Single and paired edits to a nanobody designed against a DUF1330 domain-containing protein

The nanobody covered a largely helical, alanine-rich surface of its target, a DUF1330 domain-containing protein, and reached across to a neighboring strand. The small alanine side chains made much of this surface nonpolar, with charged residues interspersed. All structures and outcomes described here were predicted by a model, and experiments might show different effects on binding.

Target sequence: MPKGYWVAHVDVDDMEIYKRYIAANAAPFAEYGARFLVRGGGRQTPEGQARARTVVIEFPSYEAALACYDSPGYQAAKALRDPVSTGDLVIIEGYDG

Starting nanobody sequence: EVQLVESGGGLVQPGGSLTLSCAASGFTSSIYVMAWYRQAPGKKRELVAGVSNEGYTFYMDSVKGRFTISRDNAKNSVYLQMNSLRAEDTAVYYCAAILDEERLIYYWGQGTLVTVSS

Modelled complex:
Amino acid sequence: MPKGYWVAHVDVDDMEIYKRYIAANAAPFAEYGARFLVRGGGRQTPEGQARARTVVIEFPSYEAALACYDSPGYQAAKALRDPVSTGDLVIIEGYDG
Amino acid sequence: EVQLVESGGGLVQPGGSLTLSCAASGFTSSIYVMAWYRQAPGKKRELVAGVSNEGYTFYMDSVKGRFTISRDNAKNSVYLQMNSLRAEDTAVYYCAAILDEERLIYYWGQGTLVTVSS
């Protein structure tokens, strides 16, 4: 079974409030088996444009990745970040080769 | 051996108050997030509130303004002050500890029953 992924590029307008979202998302991420692969690390953008912060999260399956997003716990966490961030989030099925 | 032990559950009338406690032991490092979940009969376990080791709190809308979460990092303990209790708050309440913000490994307690009834 391929894994599931969240791929996000985010601009954060208020890091203090955004840190509340980070704390709040820990519970739903843990519940759905999330594992950070990329979390705002150093990067370059050789082509195109990307918002300032890149996040990649791996889930045990595509279904788990979708379920986490739709969960009441994650949606409550998202409400904390919505006023203080702008981002693009793609939830995508992995490739097993 | 990692353990989470909840206490403080019981029977209370609507509009009443209870304080839940959870003590964590057997952890070798600080716990990133401590949280309360609840499960009503026939329903899925749902997040109630949580608090990070830096003191950032978060609450589900259904309890915001009525419940207050706090923690004592020195004792690895988390508390849930529940005020203005309603019948829909009736559930088994579980303590959870999320050890690490990167890998998000978590542990559960055995639960404590809260019944809100006349």
């Amino acid at each position: 079974m391929p894994k599931g992924y969240w791929v996000a590029h985010v601009d954060v307008d208020d890091m203090e409030i955004y840190k509340r979202y980070i704390a709040a998302n820990a519970a739903p991420f843990a519940e759905y088996g999330a594992r950070f692969l990329v979390r705002g690390g150093g990067r370059q953008t050789p082509e195109g444009q990307a918002r300032a912060r890149t996040v990649v999260i791996e889930f045990p399956s595509y279904e788990a990745a979708l379920a986490c997003y739709d969960s009441p716990g994650y949606q409550a966490a998202k409400a904390l970040r919505d006023p203080v961030s702008t981002g693009d989030l793609v939830i995508i099925e992995g490739y097993d080769g | 051996e990692v353990q989470l032990v909840e206490s403080g559950g019981g029977l209370v009338q609507p509009g009443g108050s209870l304080t839940l406690s959870c003590a964590a032991s057997g952890f070798t490092s600080s716990i990133y997030v401590m949280a309360w979940y609840r499960q009503a009969p026939g329903k899925k376990r749902e997040l109630v509130a949580g608090v990070s080791n830096e003191g950032y709190t978060f609450y589900m809308d259904s309890v915001k303004g009525r419940f207050t979460i706090s923690r004592d990092n020195a004792k690895n303990s988390v508390y849930l002050q529940m005020n203005s209790l309603r019948a829909e708050d009736t559930a088994v309440y579980y303590c959870a500890a999320i050890l690490d913000e990167e890998r998000l490994i978590y542990y559960w307690g055995q639960g404590t029953l809260v019944t809100v009834s006349s």

Residues were numbered sequentially along each chain, without an antibody numbering scheme. In the starting design, all three complementarity-determining regions (CDRs) and part of the framework met the helical stretch from target Lys19 to Glu31. Framework Met60 touched a second helix at target Gly73 and Ala76, while CDR3 extended to target Phe36 and Arg39. At each step, a script edited the best design so far, termed the incumbent, and the variant was compared with it.

1. Ile98→Leu, in CDR3, ranked lower than the starting design, which remained the incumbent. Isoleucine had rested against target Ala26 and Ala27, whereas leucine only grazed Ala26. Binder Tyr32, Met60 and Tyr106 also lost contacts, although Tyr106 gained one with target Ala27. Because the two isomers differ in where they branch, the result suggested that shape mattered here as well as hydrophobicity.

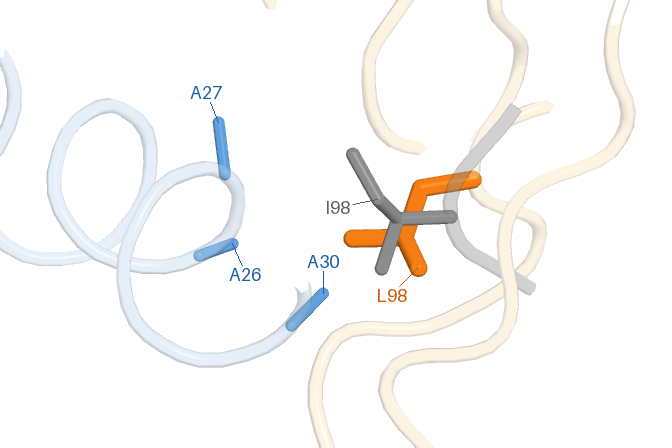
Ile98→Leu is shown beside target Ala26, Ala27 and Ala30, with the old side chain in gray, the new one in orange and the target residues in blue. Dashes in these pictures mark polar contacts in a single prediction; only those that persist from model to model count as bonds in the text.

2. Tyr32→Phe, in CDR1, left the ranking about the same and was not kept. The ring stayed against target Ala26 and additionally reached Ile22, while binder Glu102 formed a salt bridge with target Arg39. The tyrosine hydroxyl appeared dispensable in this background, but the added contacts brought no evident benefit.

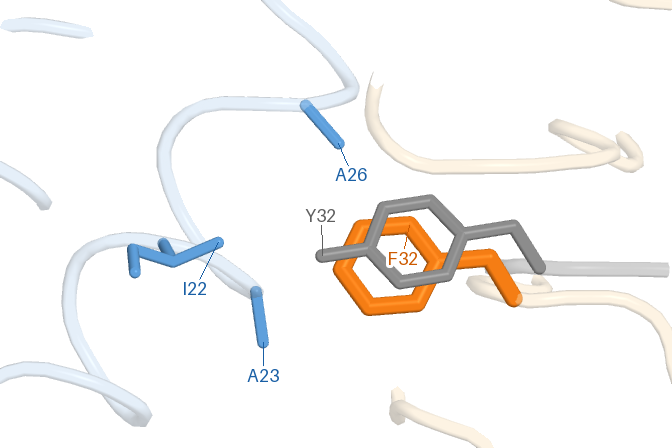
Tyr32→Phe is shown with target Ile22, Ala23 and Ala26.

3. Val33→Tyr in CDR1 and Glu102→Gly in CDR3 together ranked higher, and the variant became the incumbent. Valine had contacted target Ala23, and the larger tyrosine spanned both Ala23 and Ala26. Glu102 had only brushed target Phe36 and Arg39, whereas glycine made a main-chain hydrogen bond to the backbone of Phe36, perhaps because its flexibility let the loop approach the strand. Binder Phe58 shifted from target Ala23 to Ala76, Ala77 and Leu80, and binder Glu101 lost its salt bridge to target Arg39. This step did not separate the contributions of the two edits.

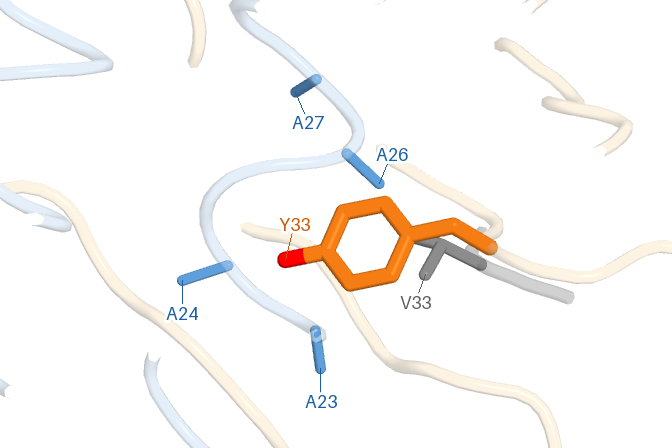
Val33→Tyr is shown with target Ala23, Ala24, Ala26 and Ala27.

4. With Tyr32→Leu in CDR1 and Leu104→Tyr in CDR3, the nanobody was far less likely to bind, by the model, and both edits were discarded. In the incumbent, Tyr32 touched target Ala26, while Leu104 lay among target Phe29, Ala30 and Phe36 and shared a backbone hydrogen bond with Ala34. The variant could not be placed reliably on the target, so its contacts were unknown. A larger, hydroxyl-bearing ring may have fitted poorly beside the target phenylalanines, but the loss of the ring at position 32 could also have contributed.

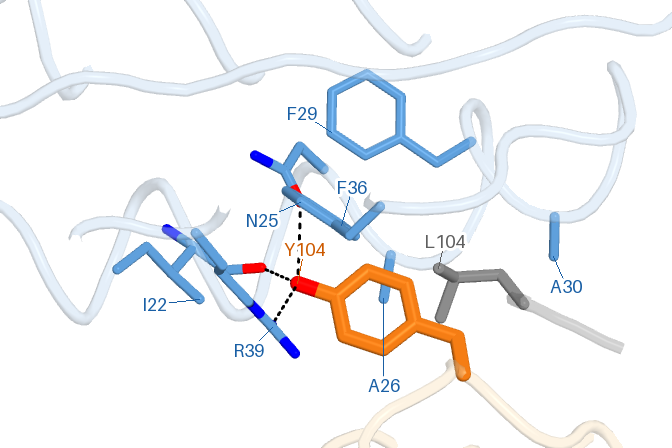
Leu104→Tyr is shown among target residues including Ala26, Phe29, Ala30 and Phe36.

5. Tyr106→Trp, in CDR3, ranked far lower, leaving the incumbent in place. Tyrosine had lain against target Ala30 and Glu31, whereas tryptophan contacted Ala27 and Ala30. Binder Tyr33 gained a hydrogen bond to the backbone of target Ala23, and Ile98 reached target Ala26. In CDR2, however, Tyr56 lost target Ala23, and Phe58 lost target Ala76 and Ala77. The bulky indole may have altered how the whole nanobody sat on the helices.

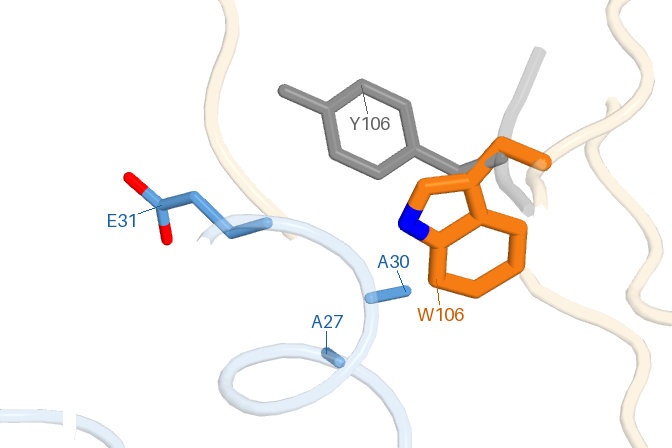
Tyr106→Trp is shown with target Ala27, Ala30 and Glu31.

6. Tyr106→Met, at the same CDR3 position, ranked higher and was carried forward. Like tryptophan, methionine exchanged target Glu31 for Ala27 while keeping Ala30, so these partners alone could not explain the opposite outcomes. A slender, flexible side chain plausibly settled against the alanines without disturbing CDR2, whose contacts were preserved. Elsewhere in CDR3, Ile98 moved from target Ala27 to Ala26, the salt bridge to target Arg39 passed from Asp100 to Glu101, and Gly102 lost its hydrogen bond to target Phe36.

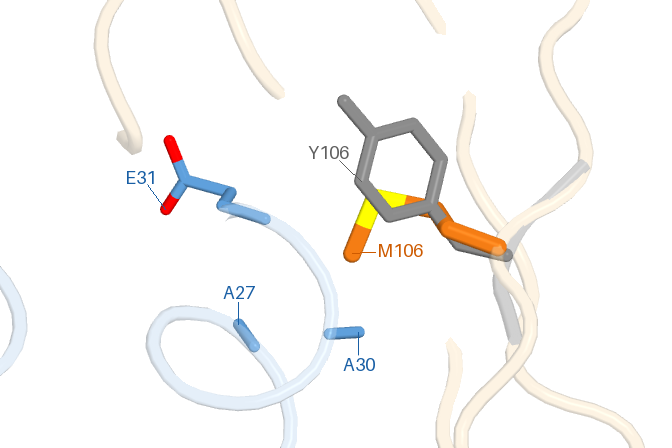
Tyr106→Met is shown with target Ala27, Ala30 and Glu31.

7. After Tyr33→Thr in CDR1, the design was about as likely to bind as before, by the model, and the incumbent was retained. Threonine made only marginal contact with target Ala23 and Ala26, which the ring had covered. Among other shifts, binder Tyr32 picked up target Ala23 and Ile98 regained target Ala27. These neighbors may have compensated for the smaller side chain.

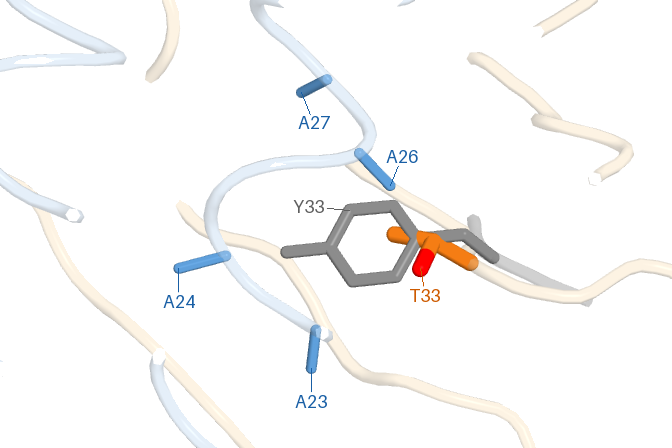
Tyr33→Thr is shown with target Ala23, Ala24, Ala26 and Ala27.

8. Phe58→Tyr, in CDR2, ranked far below the incumbent and was dropped. Phenylalanine had bridged the two helices, touching target Ala24 on one and Ala76, Ala77 and Leu80 on the other. Tyrosine kept only Ala24 and Ala76, and binder Met60 came away from target Gly73 and Ala76. The added hydroxyl probably found neither room nor a hydrogen-bonding partner in this nonpolar patch, where burying a polar group would be costly.

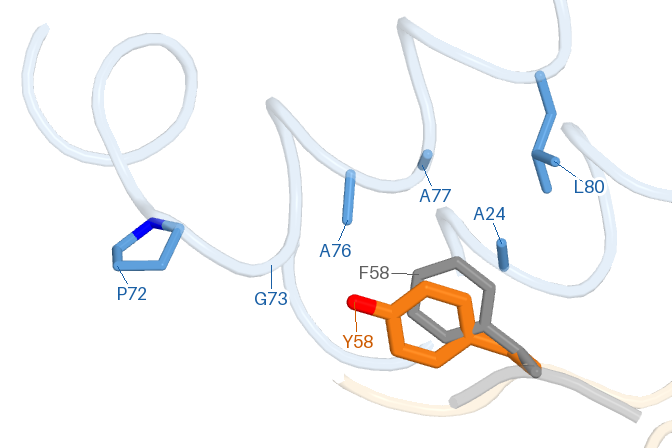
Phe58→Tyr is shown with target Ala24, Pro72, Gly73, Ala76, Ala77 and Leu80.

9. Tyr32→Val in CDR1, paired with Ile98→Trp in CDR3, made binding far less likely, by the model, and neither edit was kept. Tyr32 had contacted target Ala26, and Ile98 had contacted Ala26 and Ala30. No dependable arrangement of the new complex emerged. Tryptophan may have been too large to sit so close to the helix, and valine too short to replace the ring, but the two effects could not be distinguished.

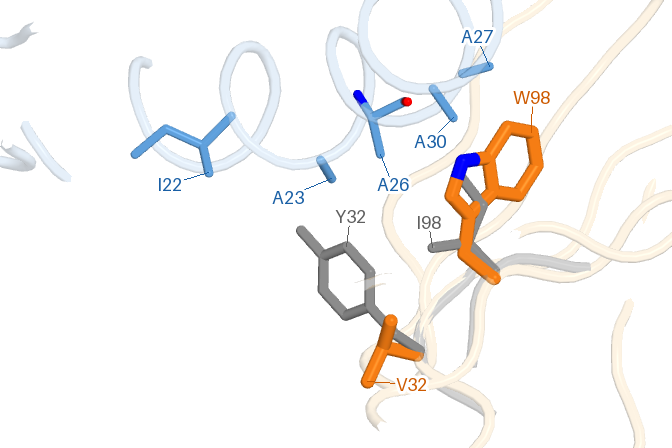
Ile98→Trp and Tyr32→Val are shown with target Ile22, Ala23, Ala26, Ala27 and Ala30, with the variant laid onto the earlier design's pose.

10. A variant combining Ser52→Arg in CDR2 with Leu104→Trp in CDR3 ranked far lower, and the incumbent stood. Ser52 had just reached target Ala23, whereas Leu104 had nestled against target Ala26, Phe29, Ala30 and Phe36. The position of the variant on the target was too uncertain for contacts to be assigned. Either a long, charged arginine beside the alanines or an oversized ring in the leucine's site could have been responsible.

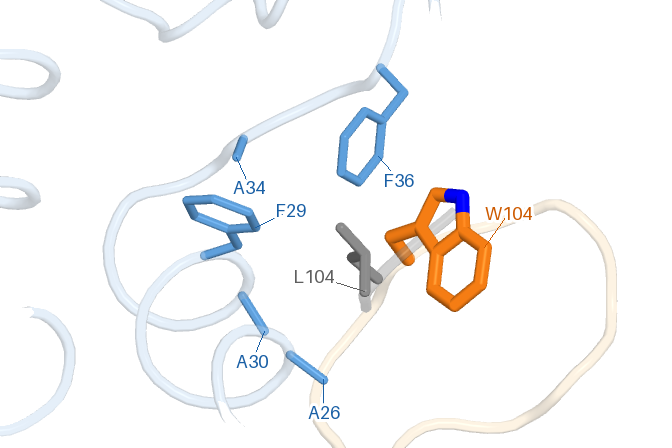
Leu104→Trp is shown with target Ala26, Phe29, Ala30, Ala34 and Phe36, with the variant superimposed on the earlier design's pose.

11. Tyr32→Leu, now made alone in CDR1, ranked lower and was not adopted. Leucine scarcely reached target Ala26, against which tyrosine had rested. Binder Leu104 also lost that alanine, Glu101 lost its salt bridge to target Arg39, and Arg103 came near the similarly charged target Lys3. Binder Tyr33 and Ile98 gained contact with target Ala27, evidently without making up the difference. A flat ring may have covered this part of the helix better than a branched side chain.

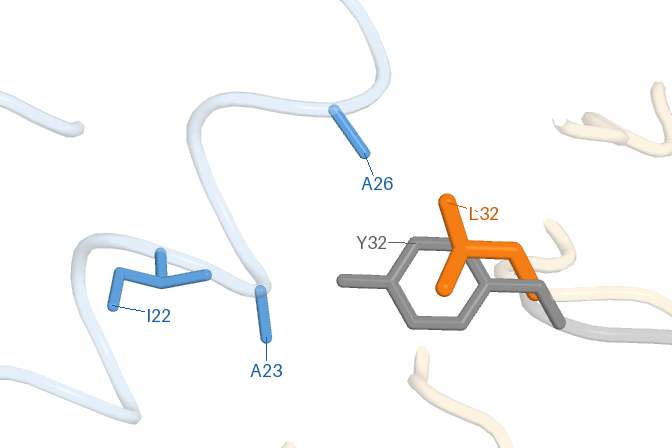
Tyr32→Leu is shown with target Ile22, Ala23 and Ala26.

12. Tyr32→Phe, repeated on the current incumbent, ranked lower, so tyrosine stayed. Phenylalanine kept the contact with target Ala26 but did not reach Ile22 as it had in step 2, and binder Tyr56 lost target Ala23. These small changes did not clearly explain the decline. The comparison with step 2 indicated that an edit tolerated in one background could carry a cost in another.

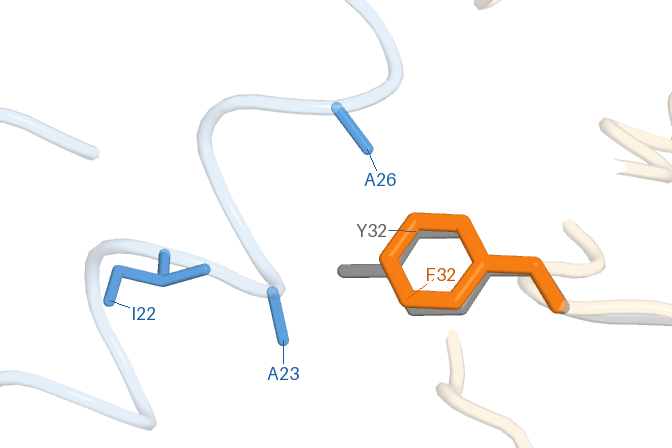
Tyr32→Phe is shown beside target Ile22, Ala23 and Ala26.

13. Ile105→Arg, in CDR3, made the nanobody more likely to bind, by the model, and gave a new incumbent. Neither side chain made sustained contact with the target, but the contacts of the surrounding loop changed. Gly102 recovered its backbone hydrogen bond with target Phe36, Asp100 replaced Glu101 in the salt bridge to target Arg39, and Ile98 moved from target Ala26 to Ala27. The benefit was presumably indirect, perhaps because a charged residue suited a position away from the interface, although the contacts did not establish a cause.

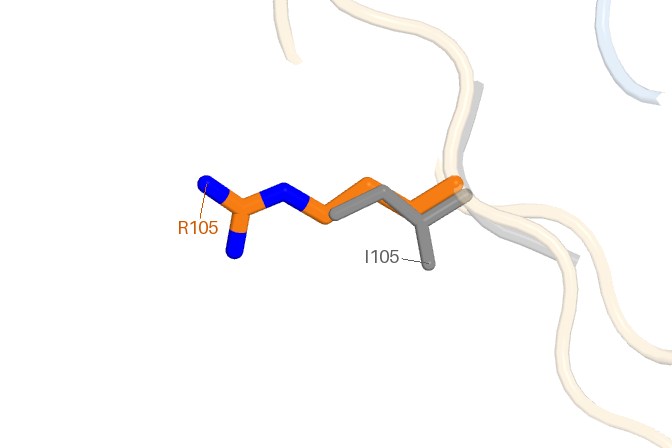
Ile105→Arg is shown with no target residue close enough to be drawn.

14. Ile98→Tyr and Gly102→Val, both in CDR3, ranked far lower and were discarded. Ile98 had lain against target Ala27 and Ala30, and Gly102 had bonded to the backbone of target Phe36. The model found no trustworthy placement for the variant. Tyrosine may have crowded the helix, or the β-branched valine may have prevented a loop conformation open to glycine; neither edit was tested alone.

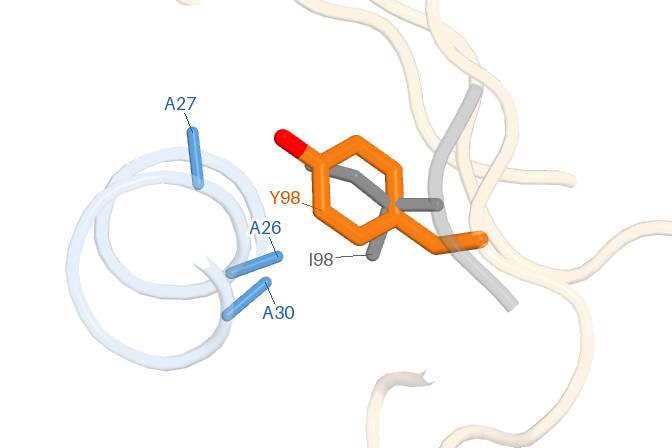
Ile98→Tyr is shown with target Ala26, Ala27 and Ala30.

15. Tyr33→Leu, in CDR1, ranked about level with the incumbent and did not replace it. Leucine covered target Ala23, Ala26 and Ala27, as tyrosine had. Nearby contacts were redistributed, with binder Tyr32 and Phe58 taking over target Ala23 from Tyr56, and Phe58 releasing target Ala76 and Ala77. Together with step 7, this suggested that position 33 did not require an aromatic ring.

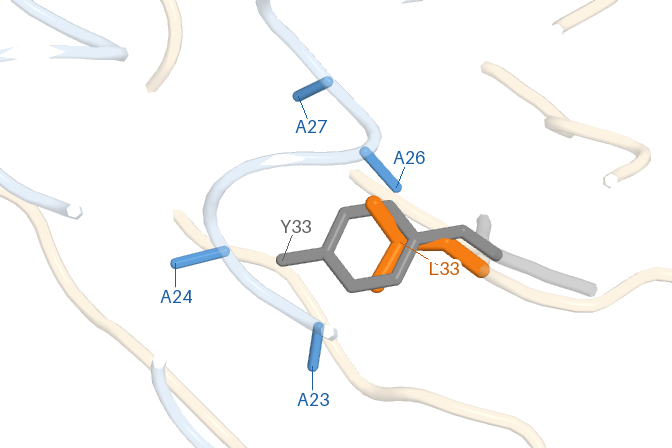
Tyr33→Leu is shown with target Ala23, Ala24, Ala26 and Ala27.

16. Ile98→Val, in CDR3, produced no appreciable change in rank, and isoleucine was retained. The shorter side chain kept target Ala30 but gave up Ala27, while binder Met106 gained target Ala27 and Leu104 gained target Ala26. Valine shares the β-branch of isoleucine, which might explain why it was tolerated when leucine, in an earlier background, was not.

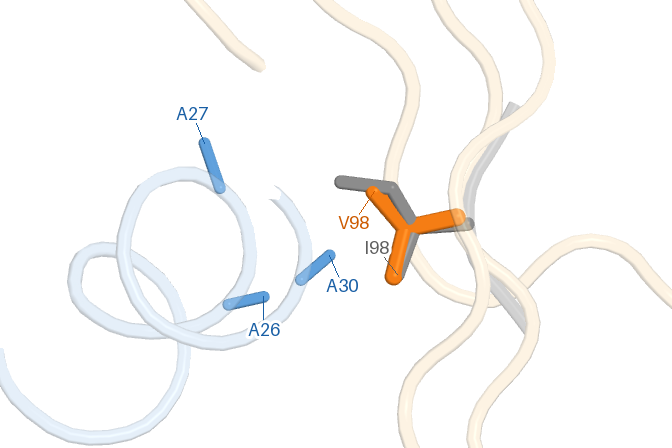
Ile98→Val is shown with target Ala26, Ala27 and Ala30.

The best design overall was the incumbent from step 13, carrying Val33→Tyr, Glu102→Gly, Ile105→Arg and Tyr106→Met. It ranked far higher than the starting design, and its interface was predicted with confidence.

Final nanobody sequence: EVQLVESGGGLVQPGGSLTLSCAASGFTSSIYYMAWYRQAPGKKRELVAGVSNEGYTFYMDSVKGRFTISRDNAKNSVYLQMNSLRAEDTAVYYCAAILDEGRLRMYWGQGTLVTVSS

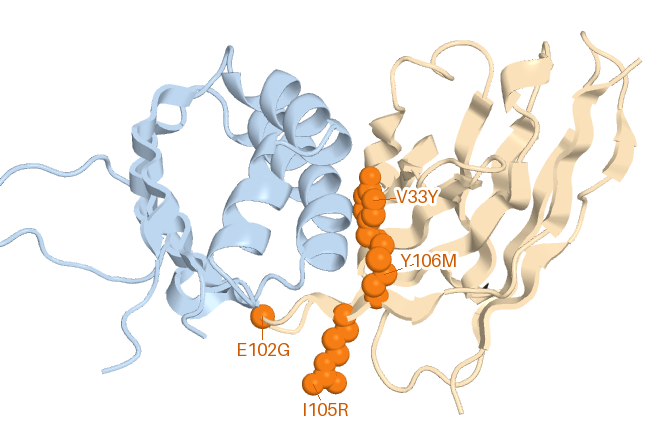
The whole final complex is shown with the target in pale blue, the binder in pale orange and the side chains that differ from the start as orange spheres.

Overall, the predictions favored a binder that covered the target's alanines with closely fitting, mostly nonpolar side chains. On the binder, they favored phenylalanine at 58 between the helices, tyrosine at 32, isoleucine or valine at 98, and flexible methionine at 106. Leu104 occupied the site beside target Phe29 and Phe36, while binder Tyr37, Leu47, Tyr56 and Met60 supplied further contacts that were never tested by editing. Binder position 33 was permissive, accepting tyrosine, leucine or threonine. Near the target strand, the favored CDR3 had glycine at 102, backbone hydrogen bonds to target Ala34 and Phe36, an acidic partner for target Arg39, and arginine at the noncontacting position 105.

The predictions disfavored a hydroxyl on the binder's ring at 58, tryptophan at 106, leucine at 32 or 98 and, in the later background, phenylalanine at 32. Large aromatic residues at 98 or 104 also appeared best avoided, although each was examined only alongside a second edit.